# Shaping a minibinder against a peptidase M1 family protein

The target is the peptidase M1 leukotriene A4 hydrolase/aminopeptidase C-terminal domain-containing protein from Rhabditomorpha.

Target sequence: MPPKPKYDSTLMNACRELSVRWLSDQPPSDSTGFDQMSTAQKIATLTFIRSSGKFTSTKMPTITSLYKLDTTKNAEMKFSWLMMGLGTKWEPAILPALSFVLAVGRMKYAKPIYKNLFLWPLSRDRAVAQFKQQIPSMHPITASVIQKLLNETVNPSVSK

Starting minibinder: SFEEIIEEIRQDLEEYKENPFIYEADDFFEFAAEWIEAAEEFVAEALRETGDEELREEYRRYARELEELREELEELEEEMERALRQ

The predicted pose of the binder on its target:
């Protein structure tokens, strides 16, 4: 962890504790603890859940509904939610993820989302078709990075 | 333009410094390194294609800026790795 020596470790402990509850047999039943968090704390909580490798798609409807993640207007929150859905192979994340990368063209969002969509057979064909149609409106450097990703994940016979 | 991409890379580095928890699970260092590398490849291609000395000097400036960003990224990654060992 790249620590900031001045940040309040109590605030991060709250994020870790909430994430552990989501990974347990008794997830939260209300949004109070999450709602009191800053945006950065909310994103850290979702990141801790996702990076655990233990979260499953069966809890995706509950956490989405409880925290209203599907309606957020914050791009970083939406990105975190989509990455959690795609990482757990939660099918309802596919269409929102495709829409998000069309609307928000930043490479930091587009590359990880396209990577997950390309690697998942259920979403792969739609993601490839959309990327190819999106190329003319993308910055050439961004398109180059995602094209390399496509070649490595969908067409692996082309090795160096 | 190259200036826009370079500024986006700088902005992403600053965002990571301000809040590294946002980026830990997203493999920030791999994504940033790939972006800088792709930009360097495009600058190198532009240098090969142009004979205009004024444009060539501009492209050399972008290459130096990208090298500085790569060094900054490497230093930041080393700082993070040292922090994790403690």
């Amino acid at each position: 962890m790249p620590p900031k020596p001045k940040y309040d470790s109590t605030l991060m402990n709250a994020c870790r504790e909430l994430s552990v509850r989501w990974l347990s047999d008794q997830p939260p039943s209300d949004s109070t603890g999450f709602d009191q968090m800053s945006t950065a704390q909310k994103i850290a909580t979702l990141t801790f859940i996702r990076s655990s490798g233990k979260f499953t798609s069966t809890k995706m409807p509950t956490i989405t509904s409880l925290y209203k993640l599907d309606t957020t207007k914050n791009a970083e929150m939406k990105f975190s939610w989509l990455m959690m859905g795609l990482g757990t192979k939660w099918e309802p994340a596919i269409l929102p993820a495709l829409s998000f990368v069309l609307a928000v063209g930043r490479m930091k969002y587009a590359k990880p989302i396209y990577k997950n969509l390309f690697l998942w057979p259920l979403s792969r064909d739609r993601a490839v078709a959309q990327f190819k149609q999106q190329i003319p409106s993308m910055h050439p450097i961004t398109a180059s990075v995602i094209q390399k990703l496509l070649n490595e994940t969908v067409n692996p016979s082309v090795s160096k | 333009s190259f200036e826009e991409i370079i500024e986006e890379i700088r902005q992403d580095l600053e965002e990571y410094k301000e809040n590294p928890f946002i980026y830990e699970a997203d493999d920030f260092f791999e994504f940033a390194a790939e972006w800088i590398e792709a930009a360097e490849e495009f600058v190198a291609e532009a240098l090969r294609e142009t004979g205009d000395e004024e444009l060539r000097e501009e492209y050399r400036r972008y290459a130096r800026e990208l090298e500085e960003l790569r060094e900054e990224l490497e230093e930041l990654e080393e700082e993070m790795e040292r922090a994790l060992r403690q």

Every structure and every verdict on binding here comes from computation, not experiment.

## Helix 2 and the loop before it

The first step is A25D, and the variant seems, in the prediction, to bind about as strongly as the starting design, our reference. A25, on binder helix 2, rests against the target's T47, while aspartate finds no lasting partner. The binder's E24 gains a salt bridge to the target's R50, which may offset the loss.

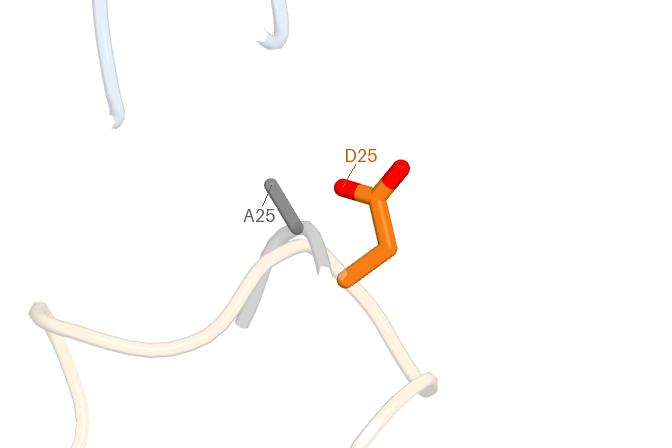
A25D, with the old binder overlaid on the new pose, the old side chain gray and the new one orange; target residues, blue in close-ups, are too distant to appear. Only one of the repeated predictions is pictured each time, with dashes for its possible hydrogen bonds; the text counts only contacts that most of the models share.

Next is A39W, by the model's reckoning a far weaker binder than the reference. A39, further along helix 2, only grazes the target's I141. With tryptophan there, the binder cannot be placed reliably, so the likely explanation, too little room for a large ring, remains an inference.

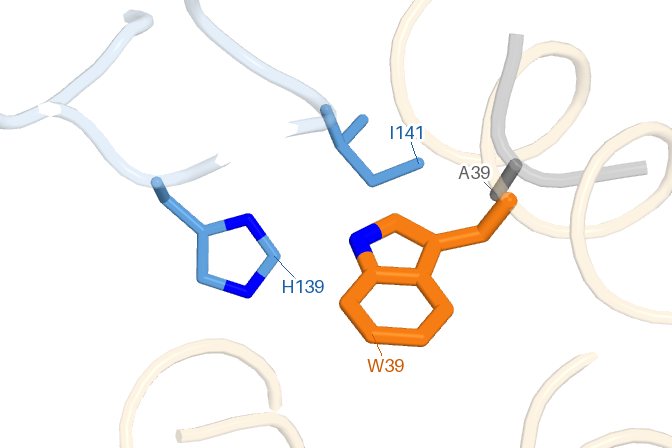
A39W beside the target's H139 and I141.

The predicted outcome of F21N/A39F is a large loss, again without a trustworthy pose. Asparagine removes a loop ring that lies against the target's Y7, M12 and F48, while phenylalanine puts bulk at binder position 39. Crowding there would fit the previous step, though either replacement could contribute.

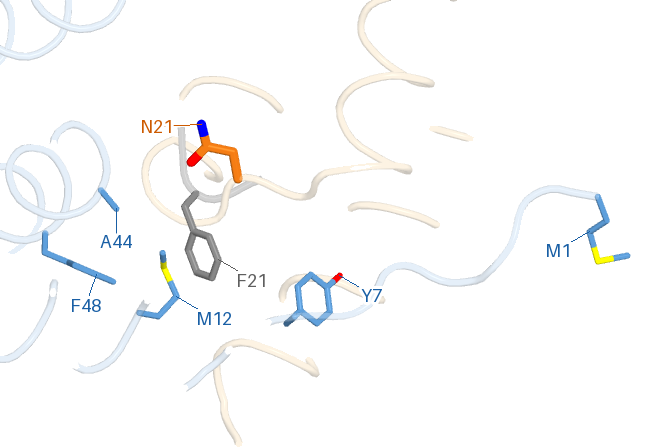
F21N with the target's M1, Y7, M12, A44 and F48.

## The ends of the chain

The sequence containing A83E/L84M is expected to bind with essentially unchanged tightness. On binder helix 3, A83 brushes the target's M1 and L84 leans on it. Neither new side chain holds a steady contact, suggesting that this meeting of chain ends matters little.

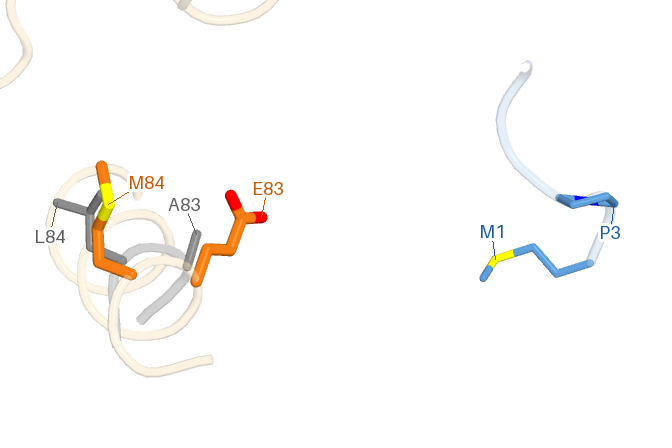
A83E/L84M near the target's M1 and P3.

With S1E, modelled binding appears about as strong as the reference's. The binder's first residue hydrogen-bonds to the target's H139 through its backbone, which glutamate does as well as serine. A new salt bridge from binder E41 to target K148 brings no clear benefit.

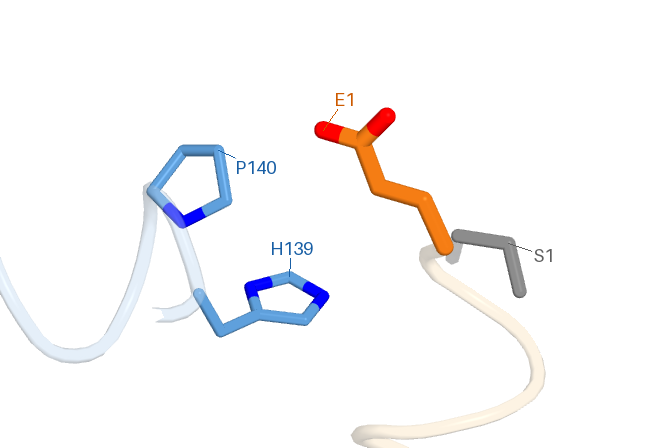
S1E with the target's H139 and P140.

The model rates L84I as good a binder as the reference. Isoleucine gives up leucine's contact with the target's M1, and the bridge from binder E24 to target R50 appears again. Helix 3's contact still looks dispensable, and the starting design remains the reference.

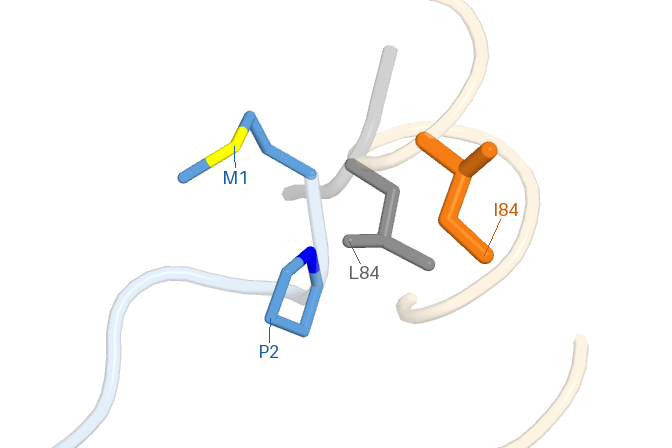
L84I near the target's M1 and P2.

## Around the target's basic patch and I141

For E15V/E24R, the computed outcome is a loss. E15, on binder helix 1, sits near the target's like-charged E76 but also forms a salt bridge with its K108. E24, in the loop, has no steady partner in the reference. The variant yields no dependable pose, but trading two acids for a valine and an arginine plausibly suits this lysine- and arginine-rich surface poorly.

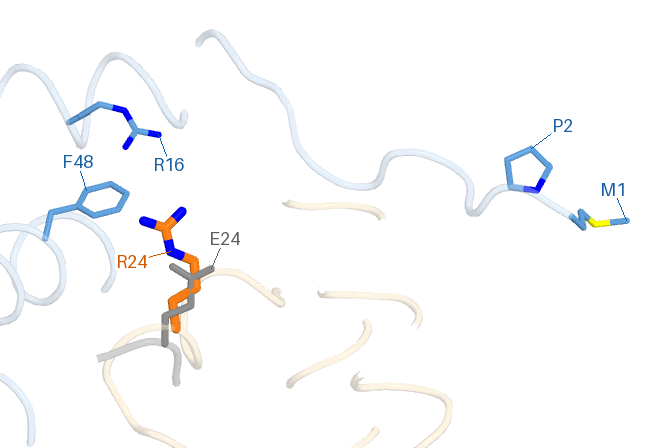
E24R with the target's M1, P2, R16 and F48.

The sequence containing E34D/W35Y is predicted to bind much more tightly, and it becomes the reference. On helix 2, aspartate keeps the salt bridge that glutamate makes to the target's K111. Tryptophan lies against the target's M107, whereas tyrosine touches both M107 and I141, perhaps because the smaller ring settles better between them.

Elsewhere, binder E8 now meets the target's R106 and hydrogen-bonds to the backbone of M107, and binder E30 pairs with target K115. This step alone cannot divide the credit between the replacements.

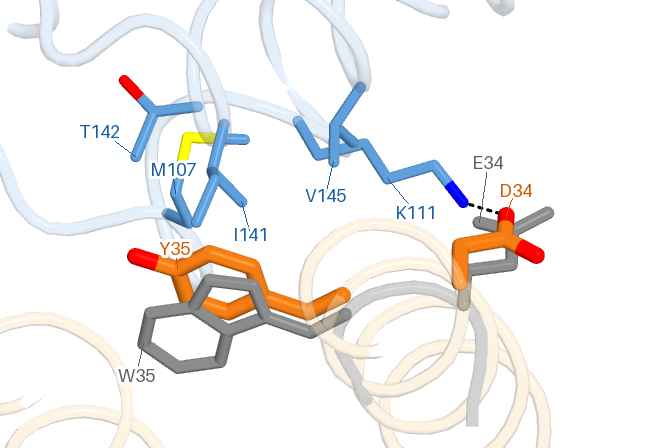
E34D/W35Y among the target's M107, K111, I141, T142 and V145.

The E8L/I22R variant seems, as modelled, to bind less strongly than this new reference. Leucine on helix 1 still touches the target's R106, but cannot reproduce glutamate's salt bridge to it or the hydrogen bond to M107's backbone. In the loop, arginine swaps isoleucine's nonpolar contact with target I43 for a salt bridge to E76.

The binder's E15 also loses its bridge to R106, and its F31 loses touch with M107. New charge pairs evidently do not cover these losses, though neither replacement can be blamed alone.

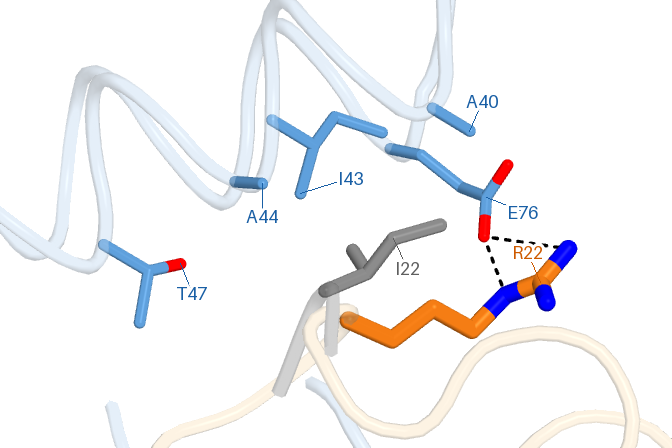
I22R with the target's A40, I43, A44, T47 and E76.

By the model's reckoning, F42Y is a stronger binder, and it is carried forward as the reference. The helix 2 ring stays against the target's P140 and I141 but leaves S144. Binder F21 gains contact with target A40, while the S1 hydrogen bond to target H139 and the E8 bridge to target R106 disappear. Tyrosine's hydroxyl may suit the edge of a nonpolar patch, but the contacts do not clearly explain the gain.

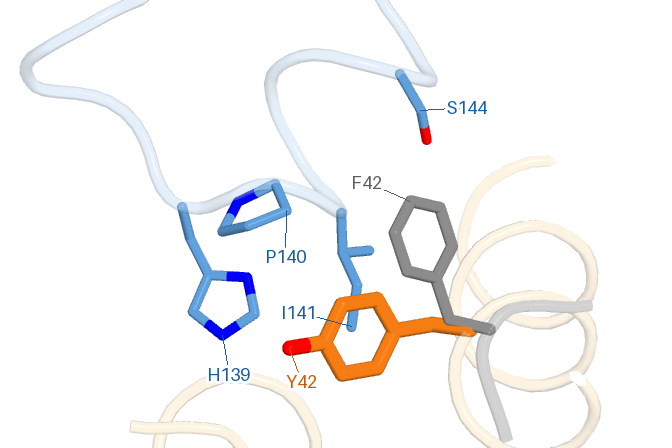
F42Y with the target's H139, P140, I141 and S144.

## The loop and the length of helix 2

The predicted outcome of F21E/I22Q is no appreciable change. Glutamate keeps phenylalanine's contact with the target's M12 but drops A40 and A44. Glutamine lets go of target A40 and E76, yet retains I43 and the backbone hydrogen bond to T47. The loop apparently tolerates polar side chains, perhaps because that bond requires no particular one.

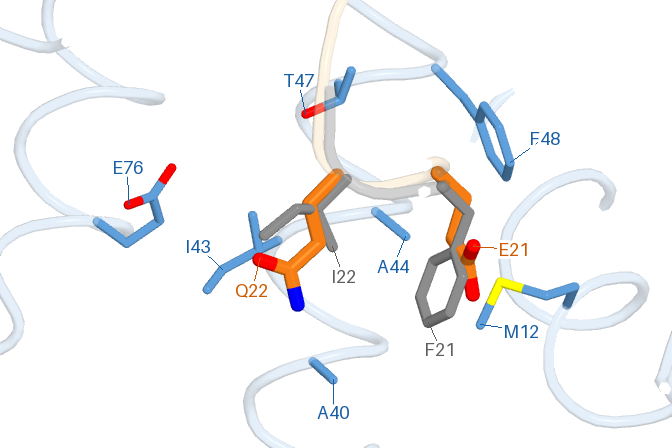
F21E/I22Q with the target's M12, A40, I43, A44, T47, F48 and E76.

The sequence containing F21E alone is also expected to bind about as tightly as the reference. Glutamate touches the target's K6 and M12 in place of M12, A40 and A44. The ring is therefore unnecessary in this background, which hints that A39F was the bigger problem in F21N/A39F, although asparagine is never tried alone.

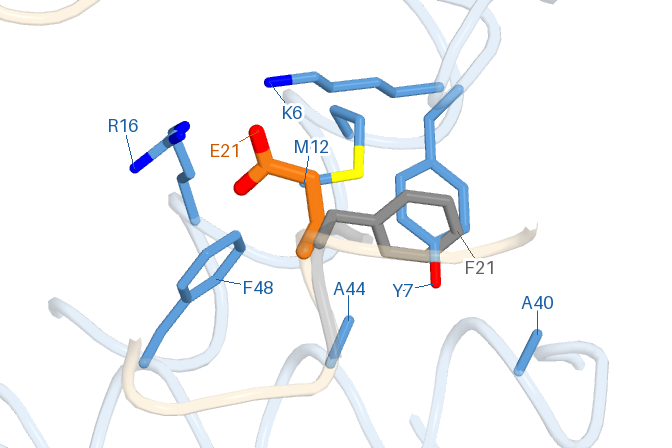
F21E with the target's K6, Y7, M12, R16, A40, A44 and F48.

Reverting with D34E appears to leave predicted binding level with the reference, which keeps D34. Both acids form the salt bridge to the target's K111, so side-chain length seems unimportant. This points to W35Y as the main source of the earlier large gain.

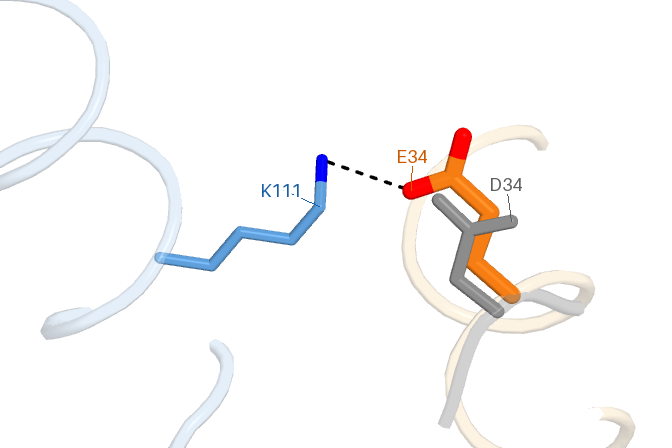
D34E beside the target's K111.

The model judges I22Q/F31L a weaker binder than the reference. Glutamine now hydrogen-bonds to the target's K108, abandoning isoleucine's contacts with A40, I43, T47 and E76. On helix 2, leucine keeps phenylalanine's contacts with target M107 and K108 but exchanges K111 for P112. Binder Y23 loses its hydrogen bond to K108, and Y35 parts from target T142, while some new backbone hydrogen bonds form.

Since I22Q is tolerated alongside F21E, suspicion falls on F31L: a broad ring may cover methionine and lysine side chains better than leucine does. No variant isolates it, however.

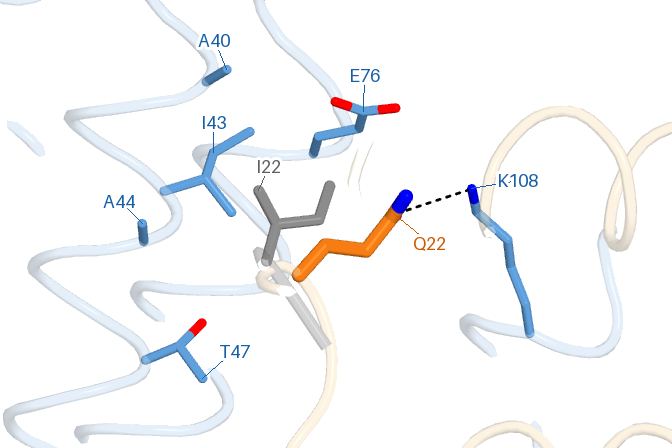
I22Q with the target's A40, I43, A44, T47, E76 and K108.

For L47A, the computed outcome is a loss, so the reference stands. Neither residue at this helix 2 position steadily touches the target, yet the binder's loop shifts. F21 and I22 leave target A40, F21 meets target F48, and the backbone hydrogen bond to target T47 passes from I22 to F21. Leucine may support the binder's own fold, but no direct contact accounts for the result.

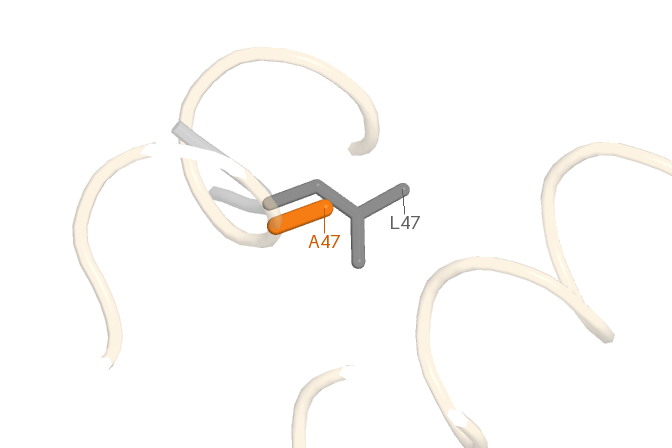
L47A, with no target residue near enough to be drawn.

## What the target wants

The best design carries E34D/W35Y/F42Y. It is predicted to bind far better than the starting design, with a confidently modelled interface.

Final minibinder: SFEEIIEEIRQDLEEYKENPFIYEADDFFEFAADYIEAAEEYVAEALRETGDEELREEYRRYARELEELREELEELEEEMERALRQ

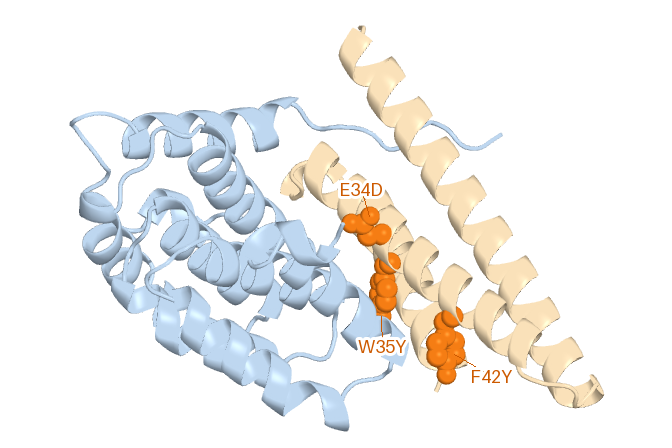
The final complex, with the target pale blue, the binder pale orange and side chains that differ from the start shown as orange spheres.

The predictions favor a binder that covers the target's nonpolar M107, P140 and I141. Tyrosines at binder positions 35 and 42 do this best among the residues tried, flanked by F2 and I5 against I141 and F31 against M107. Position 39, also facing I141, is best kept small.

Around that core, the models favor acids facing the target's basic residues. Binder D12 and E15 pair with R106, E15 also with K108, and either acid at position 34 with K111. E8 adds a hydrogen bond to M107's backbone. E24 and E41 reach the target's R50 and K148, though gaining those bridges does not by itself accompany better predicted binding.

The loop holds the target's T47 through the backbone of binder residue 22 and can accept F21E, with or without I22Q. The chain ends are similarly forgiving. The predictions argue against large aromatics at 39 and against trimming L47 to alanine. More tentatively, since these replacements come only in pairs, they discourage removing the acids at 8, 15 and 24, placing arginine at 22, or giving up the ring at 31.